Tuning a nanobody against a Caldithrix periplasmic heavy metal sensor

The target was a periplasmic heavy metal sensor from Caldithrix sp., with this sequence: MRISNSVLKHTGLCCTIILFTLVGTILGQPRRRTLPDSSEIGVMVDTLAANLTLSDSVKSKVNRVYFASFTELKKELGGNRDDFRAMRNIRREITEKREKDTMALLNDKQKKAFTKIIEKRHNQMRERMKERRRQF

The starting nanobody, numbered sequentially along its chain, was: QVQLQESGGGLVQAGGSLRLSCAASGRISSDDVMAWFRQTPGKEREFVAAINLGGDSTLYADSVKGRLTISRGNAKNTVSLQMNVLKPDDTAVYYCAALSDDSDDDQSYWGQGTQVTVSS

Structure prediction before any mutation:
């Protein structure tokens, strides 16, 4: 008994929907360490701007600093991924430049607040490095 | 490394309410941003709401302002998304993310997502 064209069309549509759903689910769910995309960078900047009470003008400038910084990071990581020490140094240098360039846009009150944020990040990095040594 | 676990998704009628929760384990700073994103099949992932873990700063997508509220949960390193006056357009998989401005390893971590379905 042959399958009618109507049944084949519904079967084809279901397969298309299932494949589309599976691809979307797989691509959208991995618990992976990834560099932030443009929307994530925007959220990071907007949240920082709210935390530091940035004017719209300063926020726009910080936004440009962040996008440029992560664009450079993506470029550098694409070229040197097999040398982990060089990659760590490149990440640190790019991050420190982003912090310096952001700091230069801030008033004195905002600089003090941002300095505390940076100090917390550095302390946490030191604690992570201690934990890694214990695991090895 | 950070592990994220979402909960609270489900089926709800239009106009109803739902509360999502995301628990983070591992090393998280009070300055890290926790955020909710959502995605429907065939569309790009959409930002919903964000909060720093210190609780001082929140951010919302325009499409959800006044209806959805992100807050710190009762447990340490937990955030909640209270969803009120839900619309069929809110149907999506909701993902929790932890976003770090620190380049020590990766800059973001993602949960597996929880389905929210709003019936009309």
């Amino acid at each position: 008994m042959r399958i009618s064209n109507s049944v084949l069309k519904h079967t084809g549509l279901c397969c298309t929907i299932i494949l589309f759903t599976l691809v979307g689910t797989i691509l959208g769910q991995p618990r992976r360490r990834t560099l932030p995309d443009s929307s994530e960078i925007g959220v990071m900047v907007d949240t920082l701007a709210a935390n530091l009470t940035l004017s719209d003008s300063v926020k726009s400038k910080v936004n440009r600093v962040y996008f440029a910084s992560f664009t450079e990071l993506k470029k550098e990581l694409g070229g040197n991924r097999d040398d982990f020490r060089a990659m760590r140094n490149i990440r640190r240098e790019i991050t420190e430049k982003r912090e310096k360039d952001t700091m230069a846009l801030l008033n004195d009150k905002q600089k003090k607040a941002f300095t505390k944020i940076i100090e917390k990040r550095h302390n946490q990095m030191r604690e992570r490095m201690k934990e890694r040594r214990r695991q090895f | 490394q950070v592990q994220l676990q979402e909960s609270g998704g489900g089926l709800v009628q239009a106009g109803g309410s739902l509360r999502l929760s995301c628990a983070a384990s591992g090393r998280i700073s009070s300055d890290d941003v926790m955020a909710w994103f959502r995605q429907t099949p065939g569309k790009e992932r959409e930002f919903v709401a964000a909060i720093n873990l210190g609780g001082d700063s929140t951010l919302y997508a325009d499409s959800v302002k006044g209806r959805l509220t992100i807050s710190r949960g009762n447990a340490k390193n937990t955030v909640s998304l209270q969803m009120n006056v839900l619309k069929p357009d809110d149907t999506a998989v909701y993902y929790c993310a932890a976003l770090s401005d620190d380049s020590d390893d990766d800059q973001s971590y993602w949960g597996q997502g929880t389905q929210v379905t709003v019936s009309s």

Every structure and effect described here came from computational prediction, and none was confirmed by experiment.

1. The D101R/D102Q variant was predicted to perform worse against the target than the starting design, which served as the reference until a variant beat it. The mutations removed neighboring negative charges from the binder's CDR3 loop and added a positive one. Neither design could be placed reliably on the target, so contacts could not explain the loss, and neither mutation could be blamed alone.

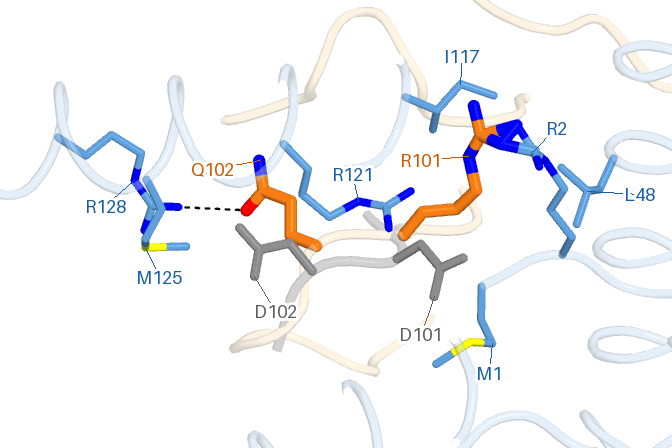
D101R/D102Q with target residues including I117, R121, M125 and R128, with old side chains in gray, new ones in orange and target residues in blue. The close-ups each come from a single predicted structure, whose polar contacts are dashed; the text follows the consensus of the predictions, so the two can differ.

2. The predicted binding outcome for D104E, compared with the reference, was a wash. Glutamate kept the negative charge at this CDR3 position and extended it by one carbon. The binding arrangement remained uncertain, and the starting design stayed as the reference.

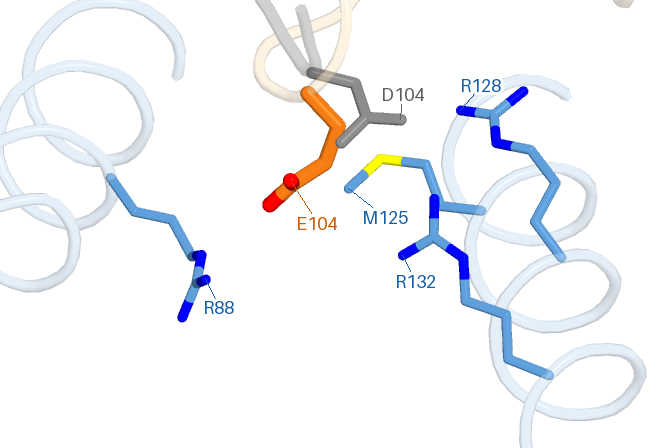
D104E with target residues R88, M125, R128 and R132.

3. What L99Y did to predicted binding was weaken it. A branched aliphatic side chain in CDR3 became a larger aromatic one with a polar tip. Without a trustworthy model of either complex, the cause stayed unclear, and leucine was kept.

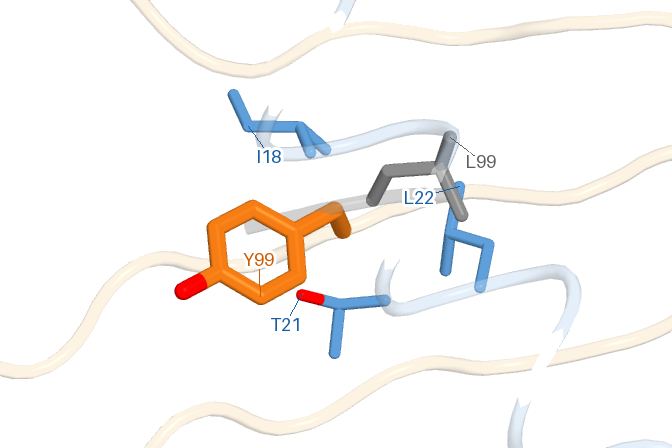
L99Y with target residues I18, T21 and L22, the old binder laid onto the new pose.

4. The predicted affinity of the Q107Y variant came out far ahead of the reference. With glutamine at this CDR3 position, the binder had no well-defined place on the target. With tyrosine it settled into one, the new ring resting against target L35, P36, F70 and L73. Those residues formed a hydrophobic patch, which probably suited a broad aromatic face much better than a flexible, polar amide. This variant became the reference.

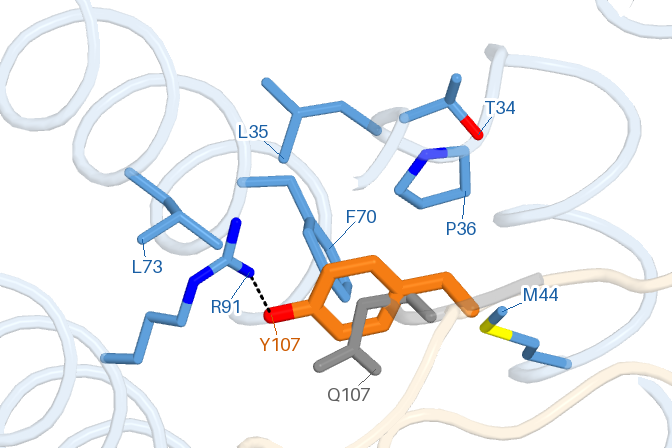
Q107Y with target residues including L35, P36, F70 and L73.

5. Against the target, the S108T variant was predicted to perform worse than the reference. The CDR3 serine had formed a hydrogen bond to target E40. Threonine kept that bond, packed against E40 and added a backbone-to-backbone hydrogen bond with target T34. However, the binder shifted, its Y107 lost contact with target P36, and its D106 lost a salt bridge to target R31. The extra methyl group may have cost more in overall fit than it earned locally.

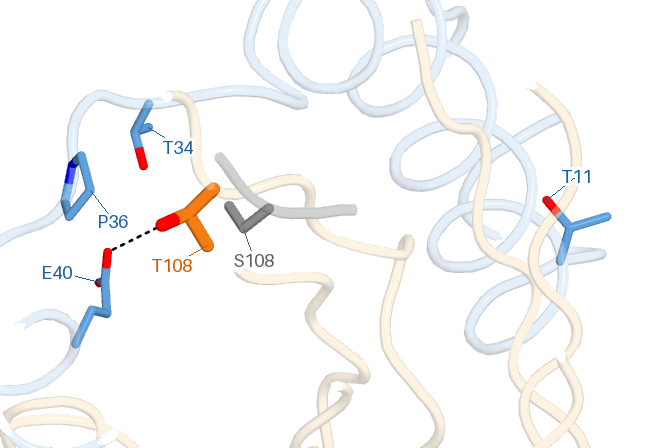
S108T with target residues T11, T34, P36 and E40.

6. For D104L, the computed binding outcome was a large loss relative to the reference. The CDR3 aspartate had made a salt bridge with target R92 while lying against M125. Leucine touched both M125 and M129 but could not pair with the arginine. The binder moved, and its D102 also lost a salt bridge to target R128. Charge pairing seemed to matter more here than added hydrophobic contact, which would fit the earlier tolerance of glutamate.

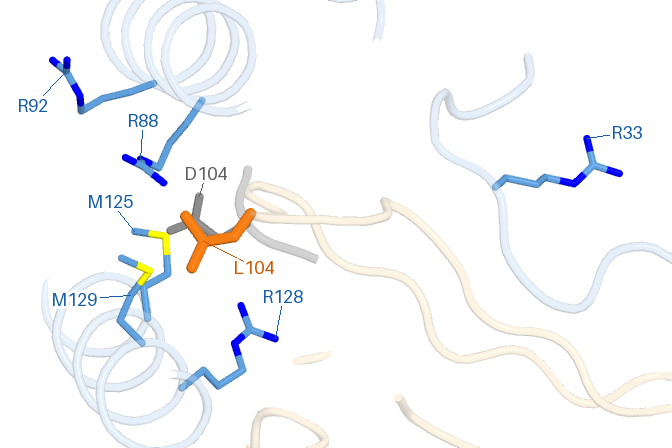
D104L with target residues including R92, M125, R128 and M129.

7. R27E/Y107A sharply weakened predicted binding. In the reference, R27 in the binder's CDR1 had paired with target E131, and Y107 had covered the target's hydrophobic patch. The variant reversed that charge and cut the ring back to a methyl group, and it no longer docked convincingly. Losing the tyrosine was a plausible cause, given the effect of Q107Y, but the share of each mutation could not be separated.

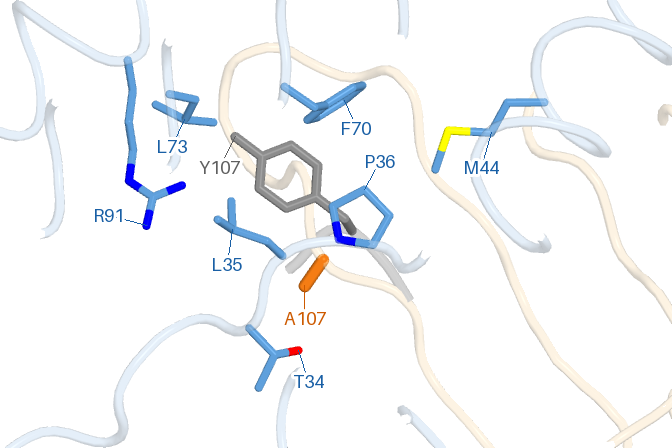
Y107A with target residues including L35, P36, F70 and L73, the variant laid onto the earlier design's pose.

8. The modelled affinity of the L59Y variant came out behind the reference. Leucine at this CDR2 position had rested against target D46, and tyrosine did the same. The larger ring found no new partner, and the contacts gave no clear reason for the decline.

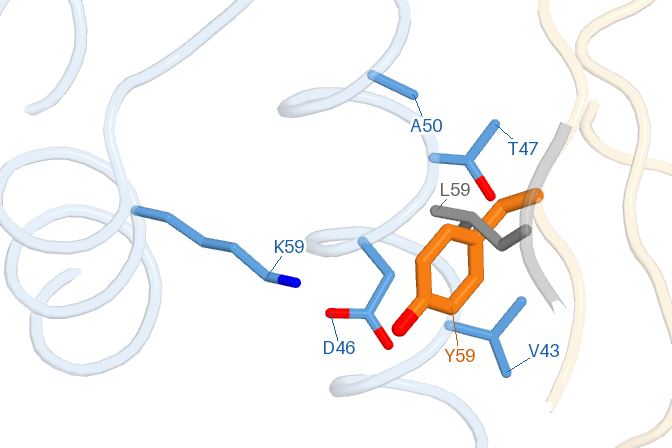
L59Y with target residues including V43, D46, T47 and A50.

9. The S108Q variant performed far worse than the reference in the prediction. Serine had offered a short hydroxyl to target E40, whereas with glutamine the binder had no dependable placement at all. Glutamine can also donate hydrogen bonds, so polarity alone was apparently not enough. Together with the threonine result, this suggested little tolerance for extra bulk next to the binder's Y107.

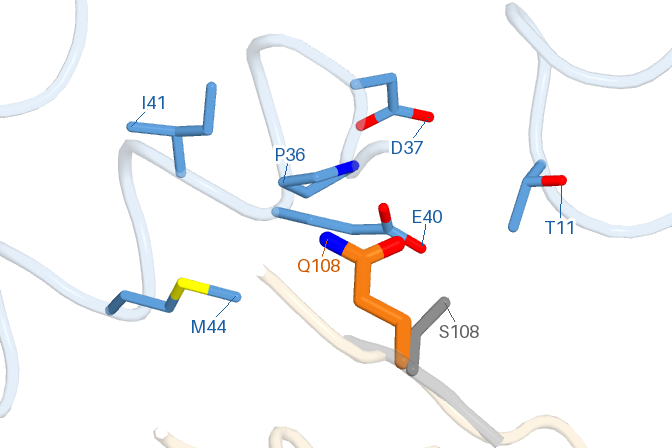
S108Q with target residues including P36, D37, E40 and I41, the variant laid onto the earlier design's pose.

10. With the reference as the point of comparison, the predicted outcome for A50L was a heavy loss. This CDR2 alanine had only grazed target V43 and T47, which might have looked like a gap worth filling. With leucine, though, the complex became too uncertain to read. One likely explanation was that the space could hold a methyl group but not a long, branched side chain.

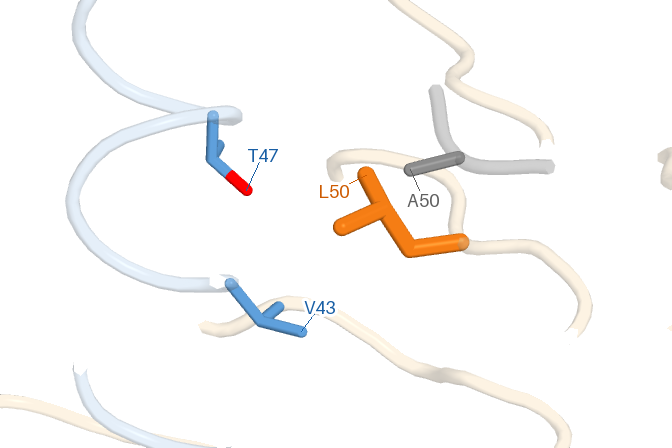
A50L with target residues V43 and T47.

11. S57N left predicted binding about as it was. The CDR2 serine had made only glancing contact with target A50 and N51. Asparagine reached farther, packing against A50 and forming a hydrogen bond to N51. These closer contacts brought no clear benefit, perhaps because water could satisfy the same polar groups about as well, and the mutation was not carried forward.

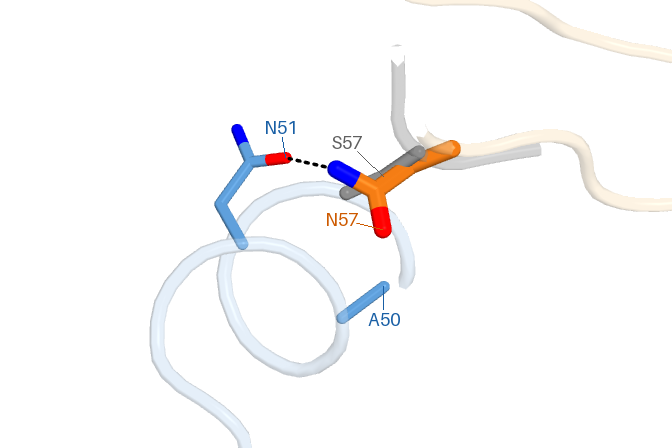
S57N with target residues A50 and N51.

12. Set against the reference, the expected affinity of L59M/D105Y fell far behind. Binder L59 had lain against target D46, while D105 in CDR3 had sat just within reach of target R33 and R128. The variant had no credible docking arrangement. Trading an acid for a bulky ring near those arginines may have hurt, as may the more flexible methionine, but neither mutation was tested alone.

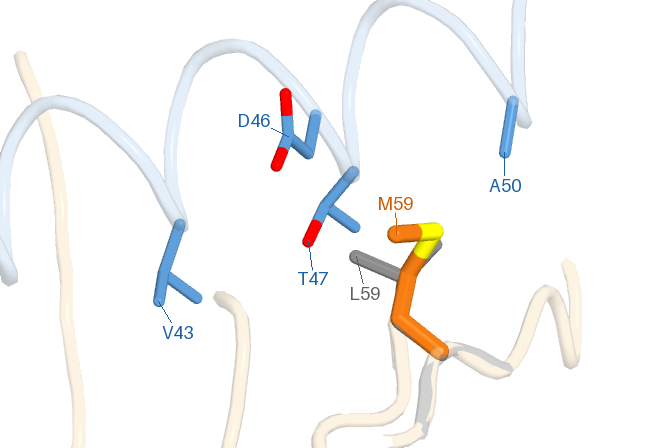
L59M with target residues V43, D46, T47 and A50, the variant laid onto the earlier design's pose.

13. Against the target, the S29F/V33I variant was predicted to perform better than the reference. Both mutations lay in CDR1. Valine had contacted target T47, and the longer isoleucine reached M44 as well. At position 29, serine's hydrogen bond to target Q124 gave way to a faint touch from phenylalanine. Nearby, binder I28 gained packing against target E127 and R128, although binder R27 lost its salt bridge to E131 and approached the like-charged R128. Improved packing plausibly outweighed the polar losses, with the credit belonging to the pair. This variant became the reference.

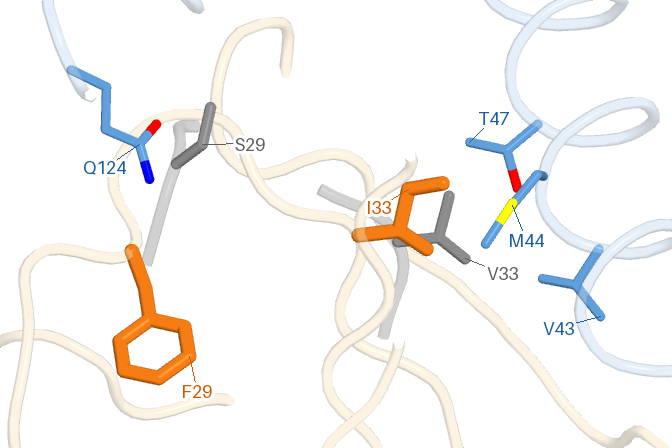
S29F/V33I with target residues V43, M44, T47 and Q124.

14. The computed outcome for S57T was a draw with the new reference. Serine had brushed target T47 and N51, while threonine sat more snugly against A50 and N51. Elsewhere, binder R27 regained its salt bridge to target E131, but binder I28 lost its packing against E127 and R128. These changes may have offset each other, and serine stayed.

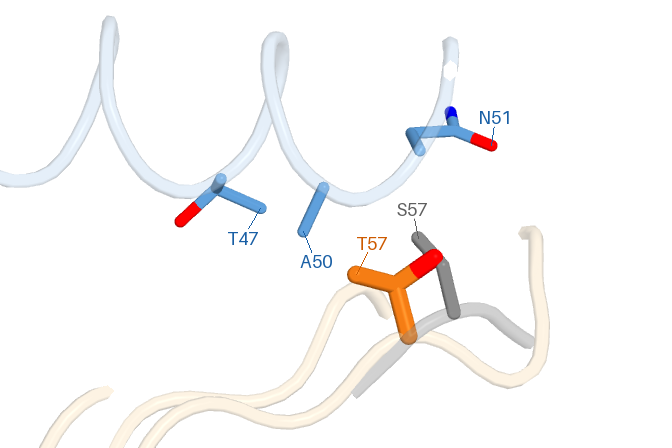
S57T with target residues T47, A50 and N51.

15. The effect of S103L on modelled binding was to weaken it. The CDR3 serine had touched target T95 and made a backbone hydrogen bond to target R33. Leucine spread across target R91, R92 and T95, with a backbone hydrogen bond to R91. The binder shifted, however, so that its D101 lost a hydrogen bond to target Y66 and its D104 left target M125. Making room for leucine seemingly disturbed the rest of the loop.

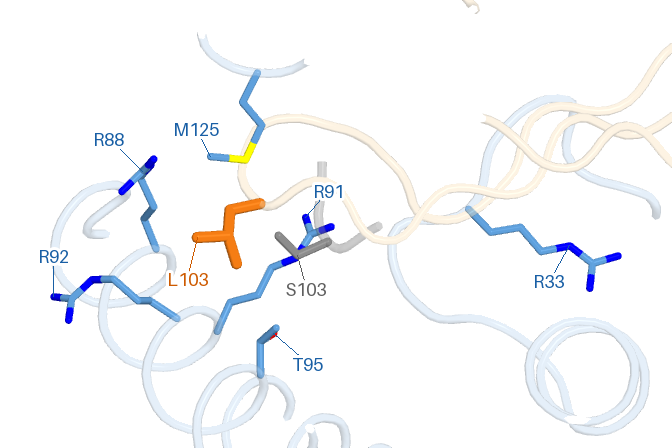
S103L with target residues including R33, R91, R92 and T95.

16. The predicted affinity of the L59D variant came out far behind the reference. Leucine's contact with target D46 gave way to a complex that could not be modelled with confidence. Aspartate would have put a negative charge beside that acid while removing nonpolar surface, so repulsion and lost packing were both reasonable suspects.

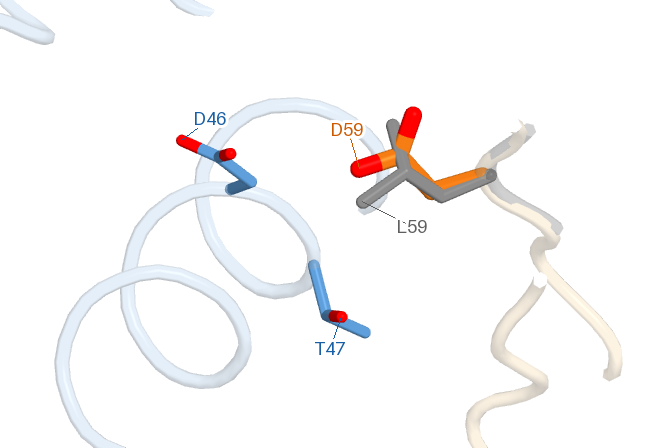
L59D with target residues D46 and T47, the variant laid onto the earlier design's pose.

17. The S100M variant was computed to perform much worse than the reference. Serine at this CDR3 position had lightly touched target M44, whereas methionine only skimmed target R128. The binder changed position and its CDR1 contacts rearranged, with F29 settling against target Q124 and R128 and I28 leaving target E127. The long side chain probably did not fit where serine had been.

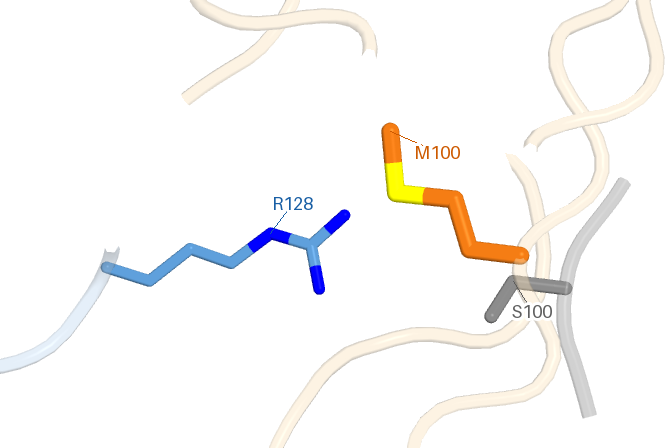
S100M with target residue R128.

18. The predicted binding outcome for D101E, compared with the reference, was a gain. The CDR3 aspartate had made a hydrogen bond to target Y66, a salt bridge with R121 and a backbone hydrogen bond to R98. Glutamate kept the Y66 bond, formed salt bridges with both arginines, and packed against target M44, Y66 and R121. Its extra carbon apparently carried the same charge to a better spot. Elsewhere, binder S30 gained a backbone hydrogen bond to target Q124, and binder S103 lost contact with T95. The mutation was kept.

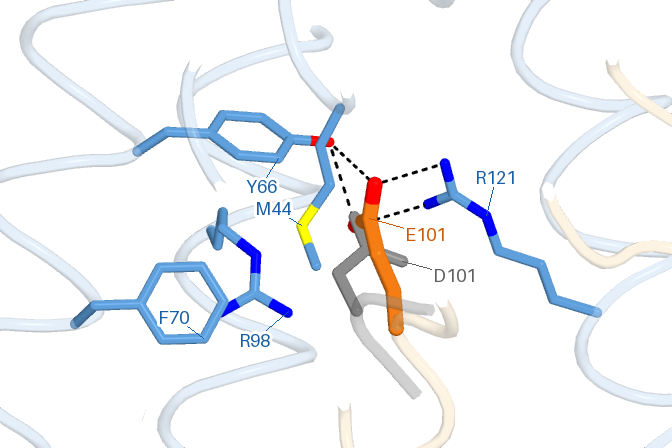
D101E with target residues M44, Y66, F70, R98 and R121.

The best design overall carried S29F/V33I/D101E/Q107Y, had a confidently modelled interface, and was predicted to bind far better than the start. Its sequence was: QVQLQESGGGLVQAGGSLRLSCAASGRIFSDDIMAWFRQTPGKEREFVAAINLGGDSTLYADSVKGRLTISRGNAKNTVSLQMNVLKPDDTAVYYCAALSEDSDDDYSYWGQGTQVTVSS

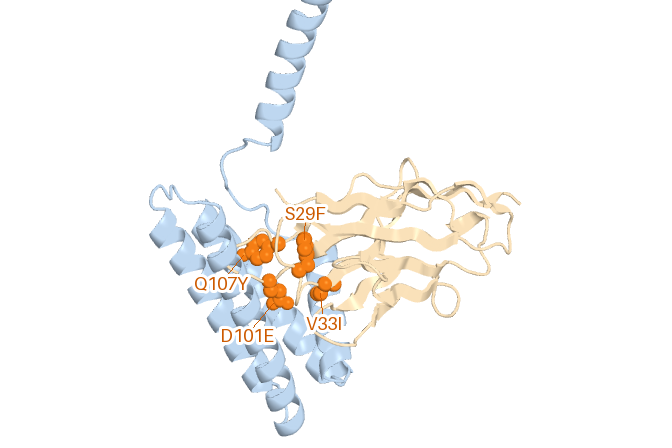
The whole final complex, with the target in pale blue, the binder in pale orange and the side chains that differ from the start as orange spheres.

The predictions favored, above all, a tyrosine at binder position 107, lying against the target's L35, P36, F70 and L73. They also favored an acidic CDR3 facing the target's arginine-rich helices: E101 paired with R98 and R121, D104 with R92, and both D102 and D105 with R128. At position 101, glutamate did better than the shorter aspartate. In CDR1, F29 and I33 were favored as a pair, with I33 against target M44 and T47. Leucine remained the preferred residue at binder positions 59 and 99, while position 57 accepted serine, asparagine or threonine about equally.

The predictions argued against enlarging the binder's small A50, S100, S103 and S108, against placing an acid beside target D46, and against stripping negative charge from CDR3, most directly at position 104. Extra contacts at a mutated residue were a poor guide on their own, since several variants gained them while shifting the binder and losing established interactions elsewhere.